# Substitutions in an antibody Fv modelled against an archaeal DUF1922 protein

The starting design is an antibody Fv that sits across two neighbouring surfaces of its target, a DUF1922 domain-containing protein from Archaea. All structures and binding effects described here are computed, and none is measured.

Target: MTEKKWLIIRCPACNMCFGNRSLSGRCPHCGQRVTDSAEVLGIAKSSSQLRIEVALANTPEDLRGALREKLSKNELLFDEQDTPSPNVLIEMIRRRSDETHSVGRITVNSVLADYHAEMEADGLMERAEQEGLVLRIADGRWQFLE

Starting design: VH: EVQLVESGGGLVKPGGSLKLSCTASGFTFSSYSMSWVRQTPEKRLEWVAFISTDGSYTYYPDTVKGRFTISRDNAENTLYLQMSSLKSEDTAIYYCARRHYATLDYWGLGTTLTVSS VL: DIQMTQSPSSLSASLGGRVTITCKASQDLNAPPAWYQHKPGKGPRLLIHYALLLHPGIPSRFSGSGSGRDYSFSISNLEPEDVATYYCLQMVSGRSFGAGTKLELK

Computed backbone of the complex, before any changes:
């Protein structure tokens, strides 16, 4: 079992929050070297949780409720421990379609990378074809039917 | 009411120097890190300097590193940008901006620097 | 450094219409970008936090969306005061702005 954890760190120089595996390296915002004295705000069990926690930590307290609500409604920010289902991935790809409701392989791969999905673009879209959700209109190009 | 007022812009020859000031009011200045951001004649916005709340940390992009120095006087609620070895590409409108979490939430009206022969 | 590719560089639209502006980051953003409006003679005005959240006091006809590398900003029901240049800003690694989008009326 490989359980990977992230520290949520506040930079002592610029106060921006960021994630890292350890108290090491440099703040990505200002370049200040991270030391053992940097404040650790918490831990996250996945990169999805980390993105949410860092977003909240970098948001004024009075706006955090609104942000949390928007993030909870956006399934794109799932916990990384729960690999998104193919149906969720296909819906995210549909949202990036052009004016003709079509997508190219580059867009499909971008979505797969964003969600760290270990599958091939052509395999996912073949499944979508088999389920009647898309038509293959050219090599590496698909059009959504709805 | 948060206000940031820049001053000190003008016309300078290449190789010259100029110091910009930004006076802050309506908030606790010492509680905020600050930046200078410039708008070029091509309408690009470029970050040019950062300073921490107590002034202990500063950071610059390579384009101005070694030529520009950001500083602050928290007792006077004033941010400064000392510029030297000025080049024509430094011609821009210079804004001071307040950092609030992951944004620059308040900006001044800007002060114009023109570097020309 | 993270490059923000903003498009289009300019656009022209009718009053009451809708426009959409995009920014694509050169790598995934851990902290989604902010969006700014800029008018000559004034400082930039913060519109959107974290790609999604309207800054207090900003009309709901402004909106933002996106994730990862691809972010969009939209204005619906265009009004004359929306004539401006719009920028995205990332602060994940250093600070970089998109090149800007100049919005004009037809």
């Amino acid at each position: 079992m490989t359980e990977k954890k992230w520290l949520i760190i506040r930079c002592p120089a610029c106060n921006m929050c960021f994630g890292n595996r350890s108290l090491s390296g440099r703040c990505p915002h200002c370049g200040q070297r991270v030391t053992d004295s940097a404040e650790v705000l918490g831990i996250a069990k996945s990169s999805s949780q980390l993105r949410i926690e860092v977003a909240l930590a970098n948001t004024p307290e009075d706006l955090r409720g609104a942000l949390r609500e928007k993030l909870s409604k956006n399934e794109l920010l799932f916990d990384e421990q729960d690999t998104p289902s193919p149906n969720v991935l296909i819906e995210m790809i549909r949202r990036r379609s052009d004016e003709t409701h079509s997508v190219g392989r580059i867009t499909v791969n971008s979505v797969l990378a964003d969600y760290h999905a270990e599958m091939e673009a052509d395999g996912l879209m073949e499944r979508a074809e088999q389920e009647g959700l898309v038509l293959r209109i050219a090599d590496g190009r698909w059009q959504f039917l709805e | 009411e948060v206000q940031l007022v820049e001053s000190g812009g003008g016309l300078v020859k290449p190789g010259g120097s100029l110091k910009l000031s930004c006076t802050a009011s309506g908030f606790t200045f010492s509680s905020y890190s600050m930046s200078w951001v410039r708008q070029t004649p091509e309408k690009r916005l470029e970050w040019v300097a950062f300073i921490s709340t107590d002034g202990s940390y500063t950071y610059y992009p390579d384009t101005v590193k070694g030529r520009f120095t950001i500083s602050r006087d928290n007792a006077e609620n004033t941010l400064y940008l000392q510029m030297s070895s000025l080049k024509s590409e430094d011609t821009a409108i210079y804004y001071c901006a307040r950092r609030h979490y992951a944004t620059l939430d308040y900006w001044g009206l800007g002060t114009t620097l023109t570097v020309s022969s | 450094d993270i490059q923000m590719t903003q498009s289009p560089s300019s656009l022209s639209a009718s009053l009451g219409g809708r426009v959409t502006i995009t920014c694509k980051a050169s790598q995934d953003l851990n902290a989604p970008p902010a969006w700014y409006q800029h008018k000559p003679g004034k400082g930039p005005r913060l519109l959107i936090h974290y790609a999604l959240l309207l800054h207090p006091g900003i009309p709901s006809r402004f909106s933002g969306s996106g994730s990862g590398r691809d972010y969009s900003f939209s204005i619906s029901n265009l009004e004359p005061e929306d004539v401006a240049t719009y920028y995205c800003l990332q602060m994940v690694s250093g600070r970089s702005f998109g090149a800007g989008t100049k919005l004009e009326l037809k």

The prefixes H: and L: mark the antibody's heavy and light chains, and unprefixed residues belong to the target. Numbering runs sequentially along each chain rather than following an antibody scheme.

CDR-H2 and CDR-L3 lie against target loops around Ala13, Cys14 and Pro28 to Gln32. CDR-L2 covers a helical surface that includes Ala55, Leu63, Ala66 and Leu67. CDR-H3 bridges the two, reaching from Cys14 and Met16 to Asn58, Thr59 and Pro60. Each mutant is compared with the parent sequence, meaning the best design so far.

## 1. L:Val92Ser

L:Val92, in CDR-L3, only grazes Pro28 and His29. With serine there, predicted binding is stronger, and this mutant becomes the parent sequence.

L:Ser92 hydrogen-bonds to His29 through its backbone. Since the side chain does not make that bond, the likely benefit is indirect: a small, unbranched residue may let the loop settle against the histidine.

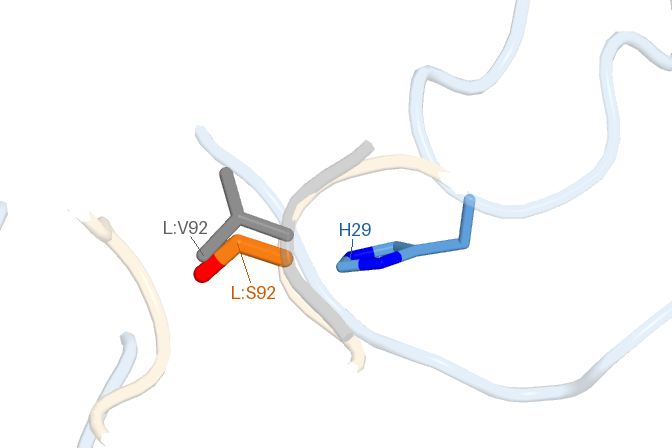
L:Val92Ser beside His29, with the old side chain in gray, the new one in orange and target residues in blue. Here and below, any dashes link polar atoms that lie close in one sampled model; the text counts only contacts that most of the models share.

## 2. L:His49Val

L:His49 is a framework residue that rests against Leu63. The valine mutant ranks lower and is dropped.

It has no reliably modelled binding position. Valine might seem a natural partner for leucine, but it is probably too short to fill the space the histidine ring occupies.

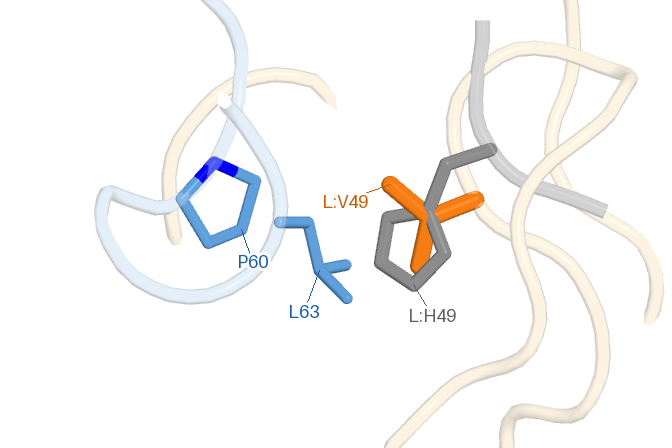
L:His49Val, shown with Pro60 and Leu63.

## 3. H:Tyr101Leu and L:Tyr50Thr

H:Tyr101 in CDR-H3 lies along Asn58, Thr59 and Pro60, while L:Tyr50 in CDR-L2 touches Ala55. Replacing both brings a large predicted loss, so the parent sequence stays.

The complex no longer takes a dependable shape. Removing two broad rings plausibly strips away too much packing surface, though their separate costs are unknown.

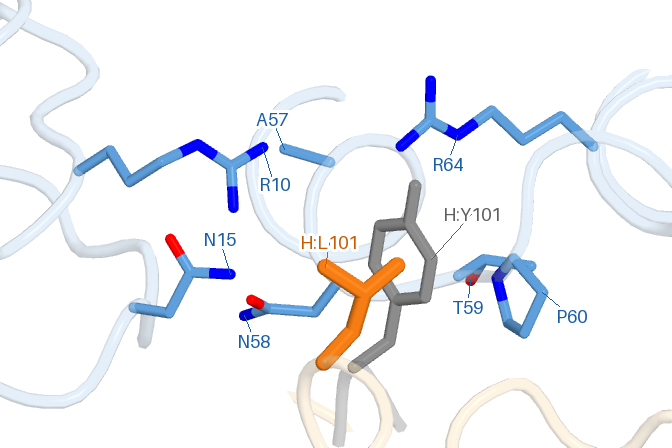
H:Tyr101Leu near Asn58, Thr59, Pro60 and Arg64.

## 4. H:Tyr101Glu and L:Leu53Phe

Here H:Tyr101 gives up its place on Asn58 to Pro60 to a glutamate. In CDR-L2, L:Leu53, which contacts Ala66, Leu67 and Lys70, becomes phenylalanine. Predicted binding is much weaker, and neither substitution is kept.

The placement of the Fv is uncertain. Glutamate cannot offer proline a flat face, and phenylalanine may crowd the helix; either could be responsible.

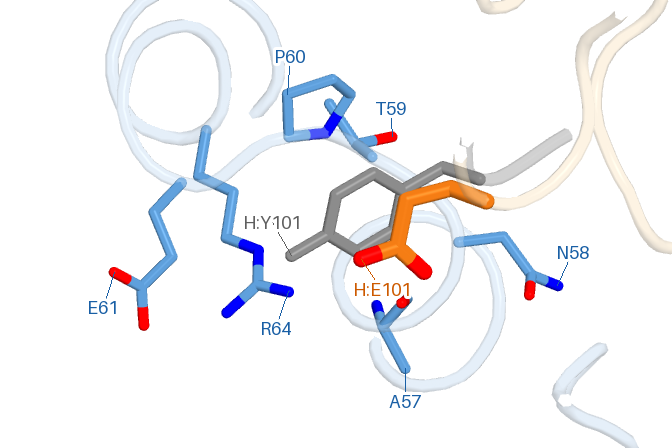
H:Tyr101Glu, overlaid on the parent's pose, with Asn58 to Glu61 and Arg64.

## 5. H:Tyr57Ser and H:Tyr101Ser

H:Tyr57 in CDR-H2 packs against Ala13 and Cys30 and hydrogen-bonds to the Cys30 backbone. H:Tyr101 covers Asn58 to Pro60. The double serine mutant ranks far lower and is discarded.

No trustworthy pose emerges. Serine retains a hydroxyl but lacks tyrosine's reach and ring, so two separate patches probably lose their packing at once.

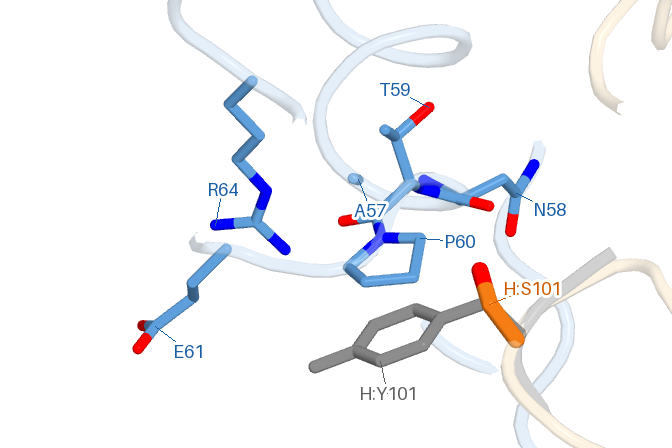
H:Tyr101Ser, overlaid on the parent's pose, with Asn58 to Glu61 and Arg64.

## 6. L:Leu53Tyr and L:Ser92Met

L:Leu53 sits on Ala66, Leu67 and Lys70, and L:Ser92 makes its backbone bond to His29. Enlarging both gives a large predicted loss, leaving the parent sequence in place.

The new contacts cannot be read with any confidence. Tyrosine may be too bulky for the helix face, or methionine may undo the fit that serine allows.

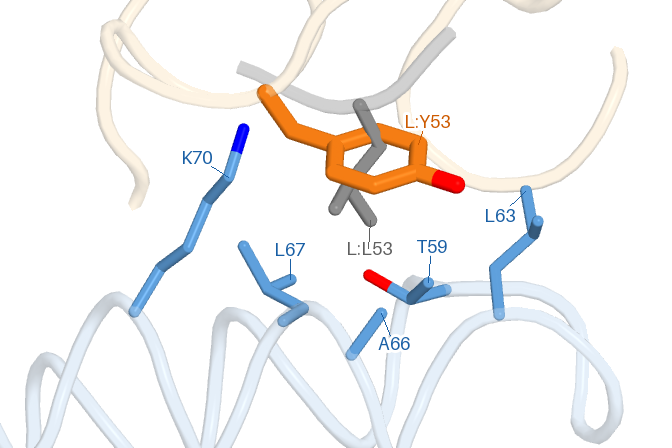
L:Leu53Tyr beside Leu63, Ala66, Leu67 and Lys70.

## 7. H:Phe50Arg

H:Phe50, in CDR-H2, presses against Cys14. Arginine makes predicted binding much weaker and is not carried forward.

The mutant has no well-defined docking position, but as a single substitution it ties the loss to this site. A flexible, charged side chain is presumably a poor replacement for a nonpolar ring against cysteine.

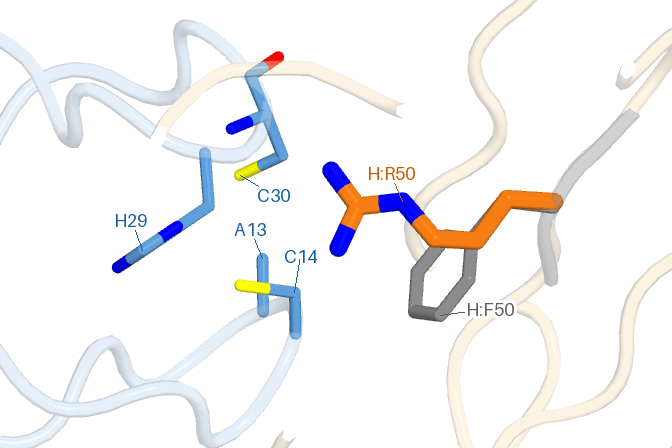
H:Phe50Arg, overlaid on the parent's pose, with Ala13, Cys14, His29 and Cys30.

## 8. H:Arg99Gln and H:His100Tyr

In CDR-H3, H:Arg99 hydrogen-bonds to the Cys14 backbone and touches Asn15, while H:His100 leans on Pro60. The pair yields a predicted gain, and both substitutions join the parent sequence.

H:Gln99 keeps the bond to Cys14, so that bond needs no positive charge. H:Tyr100 stays on Pro60, and L:Tyr50 picks up contact with Asn58. A neutral donor may be cheaper to bury, and a larger ring may cover proline better, but neither substitution is tested alone.

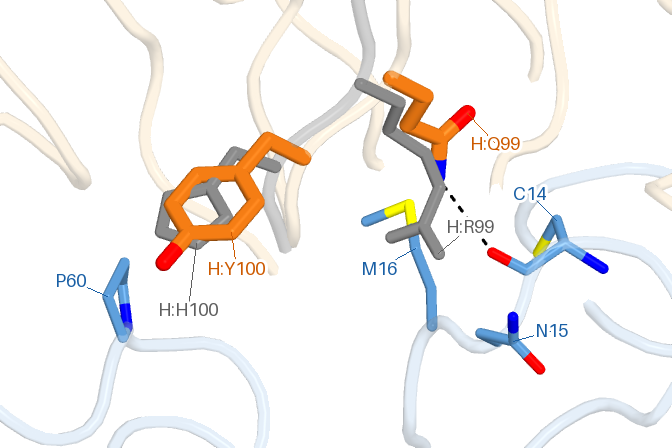
H:Arg99Gln and H:His100Tyr with Cys14, Asn15, Met16 and Pro60.

## 9. H:Ser52Thr and L:Ser93Arg

H:Ser52 in CDR-H2 contacts Ala13, and L:Ser93 in CDR-L3 only brushes Pro28 and His29. This mutant ranks lower and is set aside.

Threonine still meets Ala13, and arginine remains at the fringe of Pro28 and His29. These essentially unchanged contacts do not explain the loss.

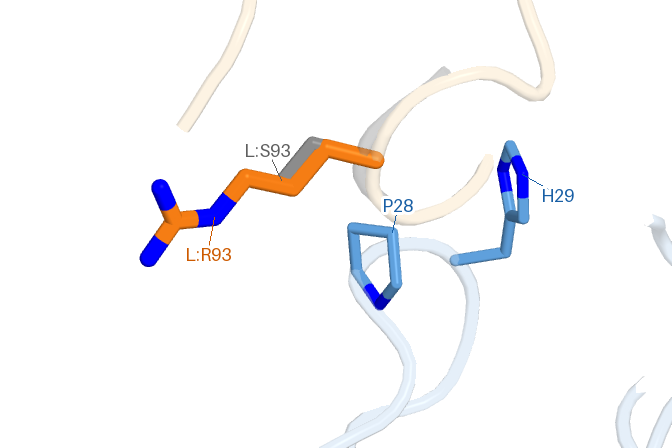
L:Ser93Arg near Pro28 and His29.

## 10. L:Leu54Pro

L:Leu54, in CDR-L2, makes only glancing contact with Leu63. With proline, the predicted loss is large, and leucine stays.

L:Pro54 has no consistent target contact, although H:Ala102 regains a backbone bond to Asn58 seen in the starting design. So little direct contact is lost that the cause is probably conformational: proline restricts the backbone and removes an amide hydrogen, which could distort CDR-L2.

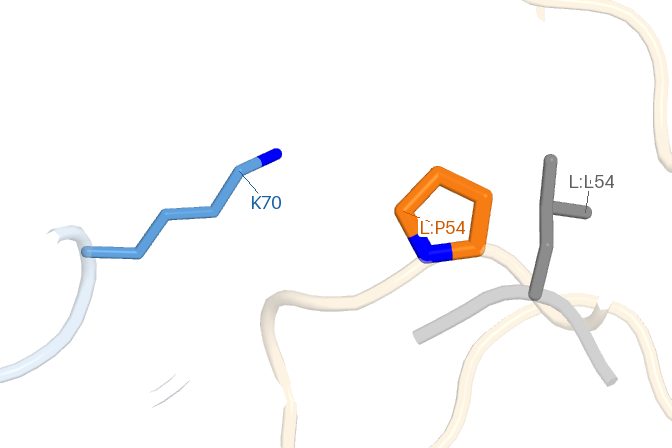
L:Leu54Pro, shown with Lys70.

## 11. H:Tyr101Lys and L:Ser93Leu

H:Tyr101 spans Asn58 to Pro60, whereas L:Ser93 hardly reaches Pro28 and His29. Predicted binding is much weaker with lysine and leucine, so both are dropped.

H:Lys101 touches the same three residues but brings its positive charge close to Arg10 and Arg64. L:Leu93 packs against Pro28 and H:Ala102 engages Asn58, while L:Leu53 loses Leu63. Repulsion may contribute, but mutants carrying leucine, glutamate or serine at H:101 also rank far lower, making the missing ring the likelier common cause.

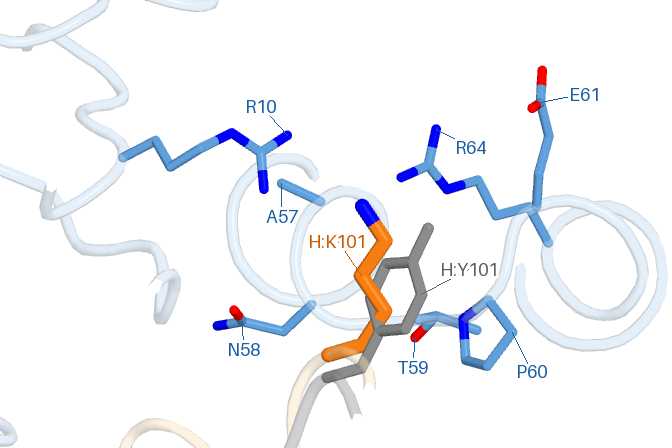
H:Tyr101Lys with Arg10, Asn58, Thr59, Pro60 and Arg64.

## 12. L:Leu53Phe and L:Gly94Ser

L:Leu53 now contacts Leu63, Ala66, Leu67 and Lys70, and L:Gly94 in CDR-L3 shares a backbone-to-backbone hydrogen bond with His29. The mutant ranks far lower, and the parent sequence is unchanged.

L:Phe53 retains only Ala66 and Leu67, and L:Ser94 bonds to the Pro28 backbone instead. H:Gln99 loses its Cys14 bond, and L:His49 leaves Pro60 and Leu63. In exchange, L:Tyr50 reaches Thr59 and Pro60, and H:Ala102 bonds to Asn58. Such scattered changes suggest that the Fv shifts, perhaps pushed by the larger ring.

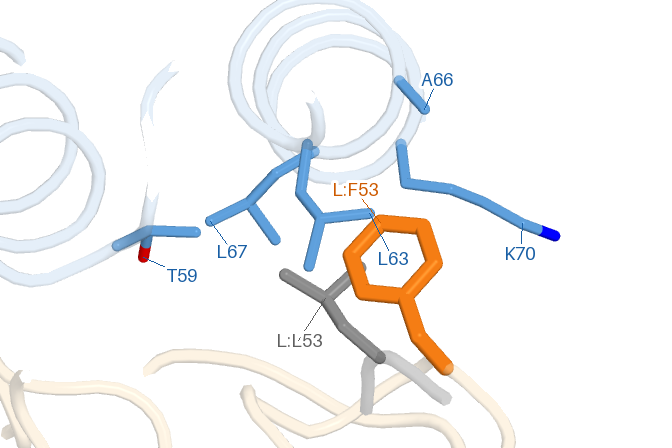
L:Leu53Phe beside Leu63, Ala66, Leu67 and Lys70.

## 13. H:Tyr57Lys and L:Leu52Ile

H:Tyr57 covers Ala13 and Cys30 to Gln32, hydrogen-bonding to the backbones of Cys30 and Gln32. L:Leu52 in CDR-L2 touches Lys70 and Leu77. A large predicted loss follows, and neither substitution is retained.

H:Lys57 keeps only Ala13. L:Ile52 adds Leu67, but L:His49 loses Pro60 and L:Leu53 loses Leu63. The missing tyrosine packing and hydrogen bonds are the most evident explanation, although isoleucine may share the blame.

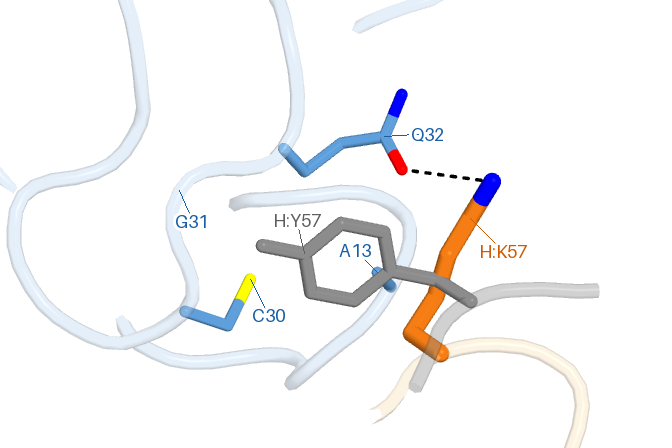
H:Tyr57Lys with Ala13, Cys30, Gly31 and Gln32.

## 14. H:Phe50Tyr and H:Tyr57Lys

H:Phe50 rests on Cys14, next to the patch where H:Tyr57 holds Ala13 and Cys30 to Gln32. Predicted binding is much weaker for this pair, which is discarded.

The binding mode is unresolved. H:Tyr57Lys also appears in the preceding loss, so this says little about whether H:50 can accept an added hydroxyl.

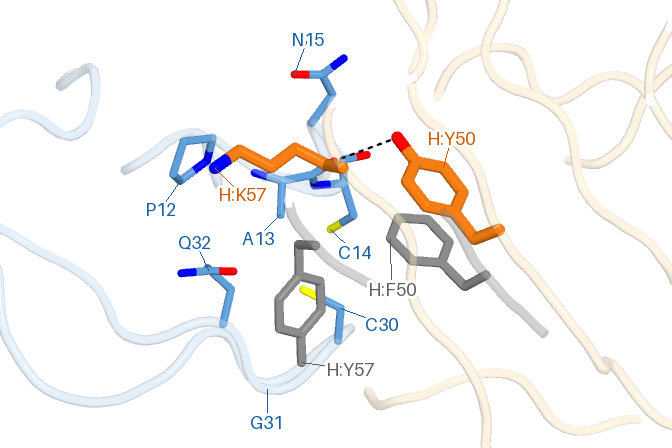
H:Phe50Tyr and H:Tyr57Lys with Pro12 to Asn15 and Cys30 to Gln32.

## 15. L:Gly94Lys

L:Gly94 pairs with His29 through a hydrogen bond between their backbones. The lysine mutant ranks about the same, so the parent sequence keeps glycine.

L:Lys94 only skims His29. Apparently that bond is dispensable and a long side chain can be accommodated, which points toward phenylalanine as the main problem in mutant 12.

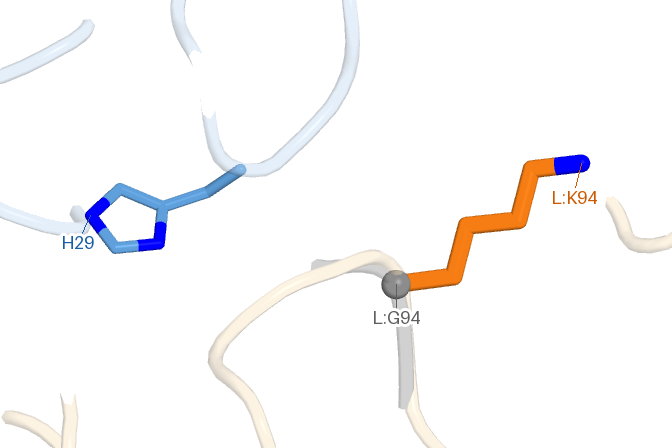
L:Gly94Lys near His29, with the parent overlaid on the mutant's pose.

## 16. H:Ser33Val and L:Leu53Val

H:Ser33, in CDR-H1, lies just within reach of Ala13 and Cys14. L:Leu53 contacts Leu63, Ala66, Leu67 and Lys70. The two valines give a predicted gain and are both kept.

H:Val33 packs against Cys14 and Asn15, while L:Val53 holds Leu63, Ala66 and Leu67 but releases Lys70. L:Tyr50 and L:Leu52 both gain Leu67, and H:Ala102 bonds to the Asn58 backbone. One valine may fill a gap while the other lets CDR-L2 approach the helix, but their contributions cannot be separated.

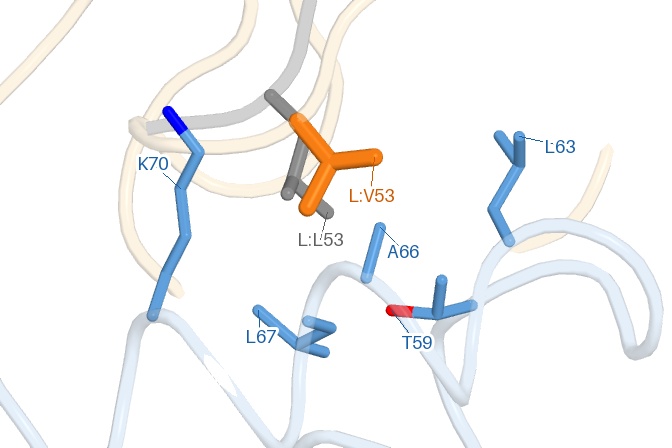
L:Leu53Val beside Leu63, Ala66, Leu67 and Lys70.

## The resulting design

Mutant 16 is the overall best, carrying H:Ser33Val, H:Arg99Gln, H:His100Tyr, L:Leu53Val and L:Val92Ser. It ranks far higher than the starting design, and its interface is predicted with confidence.

Final design: VH: EVQLVESGGGLVKPGGSLKLSCTASGFTFSSYVMSWVRQTPEKRLEWVAFISTDGSYTYYPDTVKGRFTISRDNAENTLYLQMSSLKSEDTAIYYCARQYYATLDYWGLGTTLTVSS VL: DIQMTQSPSSLSASLGGRVTITCKASQDLNAPPAWYQHKPGKGPRLLIHYALVLHPGIPSRFSGSGSGRDYSFSISNLEPEDVATYYCLQMSSGRSFGAGTKLELK

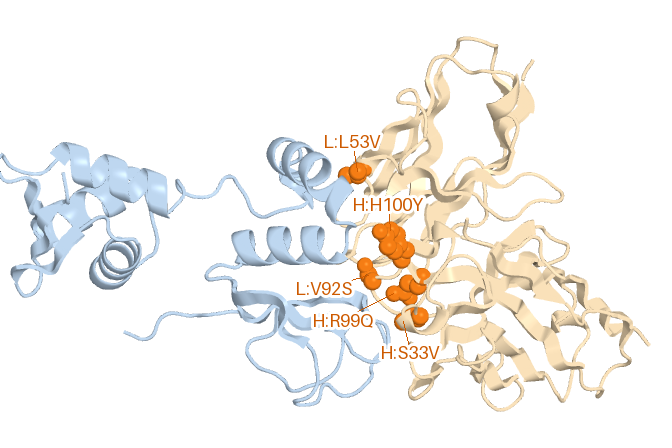
The final complex, with the target in pale blue, the Fv in pale orange and side chains that differ from the start as orange spheres.

## What this target wants from a binder

Around Ala13, Cys14 and Cys30, the predictions favor uncharged packing: phenylalanine at H:50, tyrosine at H:57 and valine at H:33, with glutamine at H:99 bonding to the Cys14 backbone. Along Asn58 to Pro60, they favor tyrosines at H:100 and H:101. Every mutant lacking H:Tyr57 or H:Tyr101 ranks far lower, though each also carries a second substitution.

The helical surface around Leu63 and Leu67 appears to suit histidine at L:49, tyrosine at L:50 and a compact aliphatic residue at L:53. At His29, the modelled hydrogen bonds come from the CDR-L3 backbone, with serine preferred to valine at L:92 and some freedom at L:94.

The predictions argue against arginine at H:50, valine at L:49 and proline at L:54. On the less direct evidence of double mutants, they also disfavor aromatic bulk at L:53 and giving up the tyrosine rings at H:57 and H:101.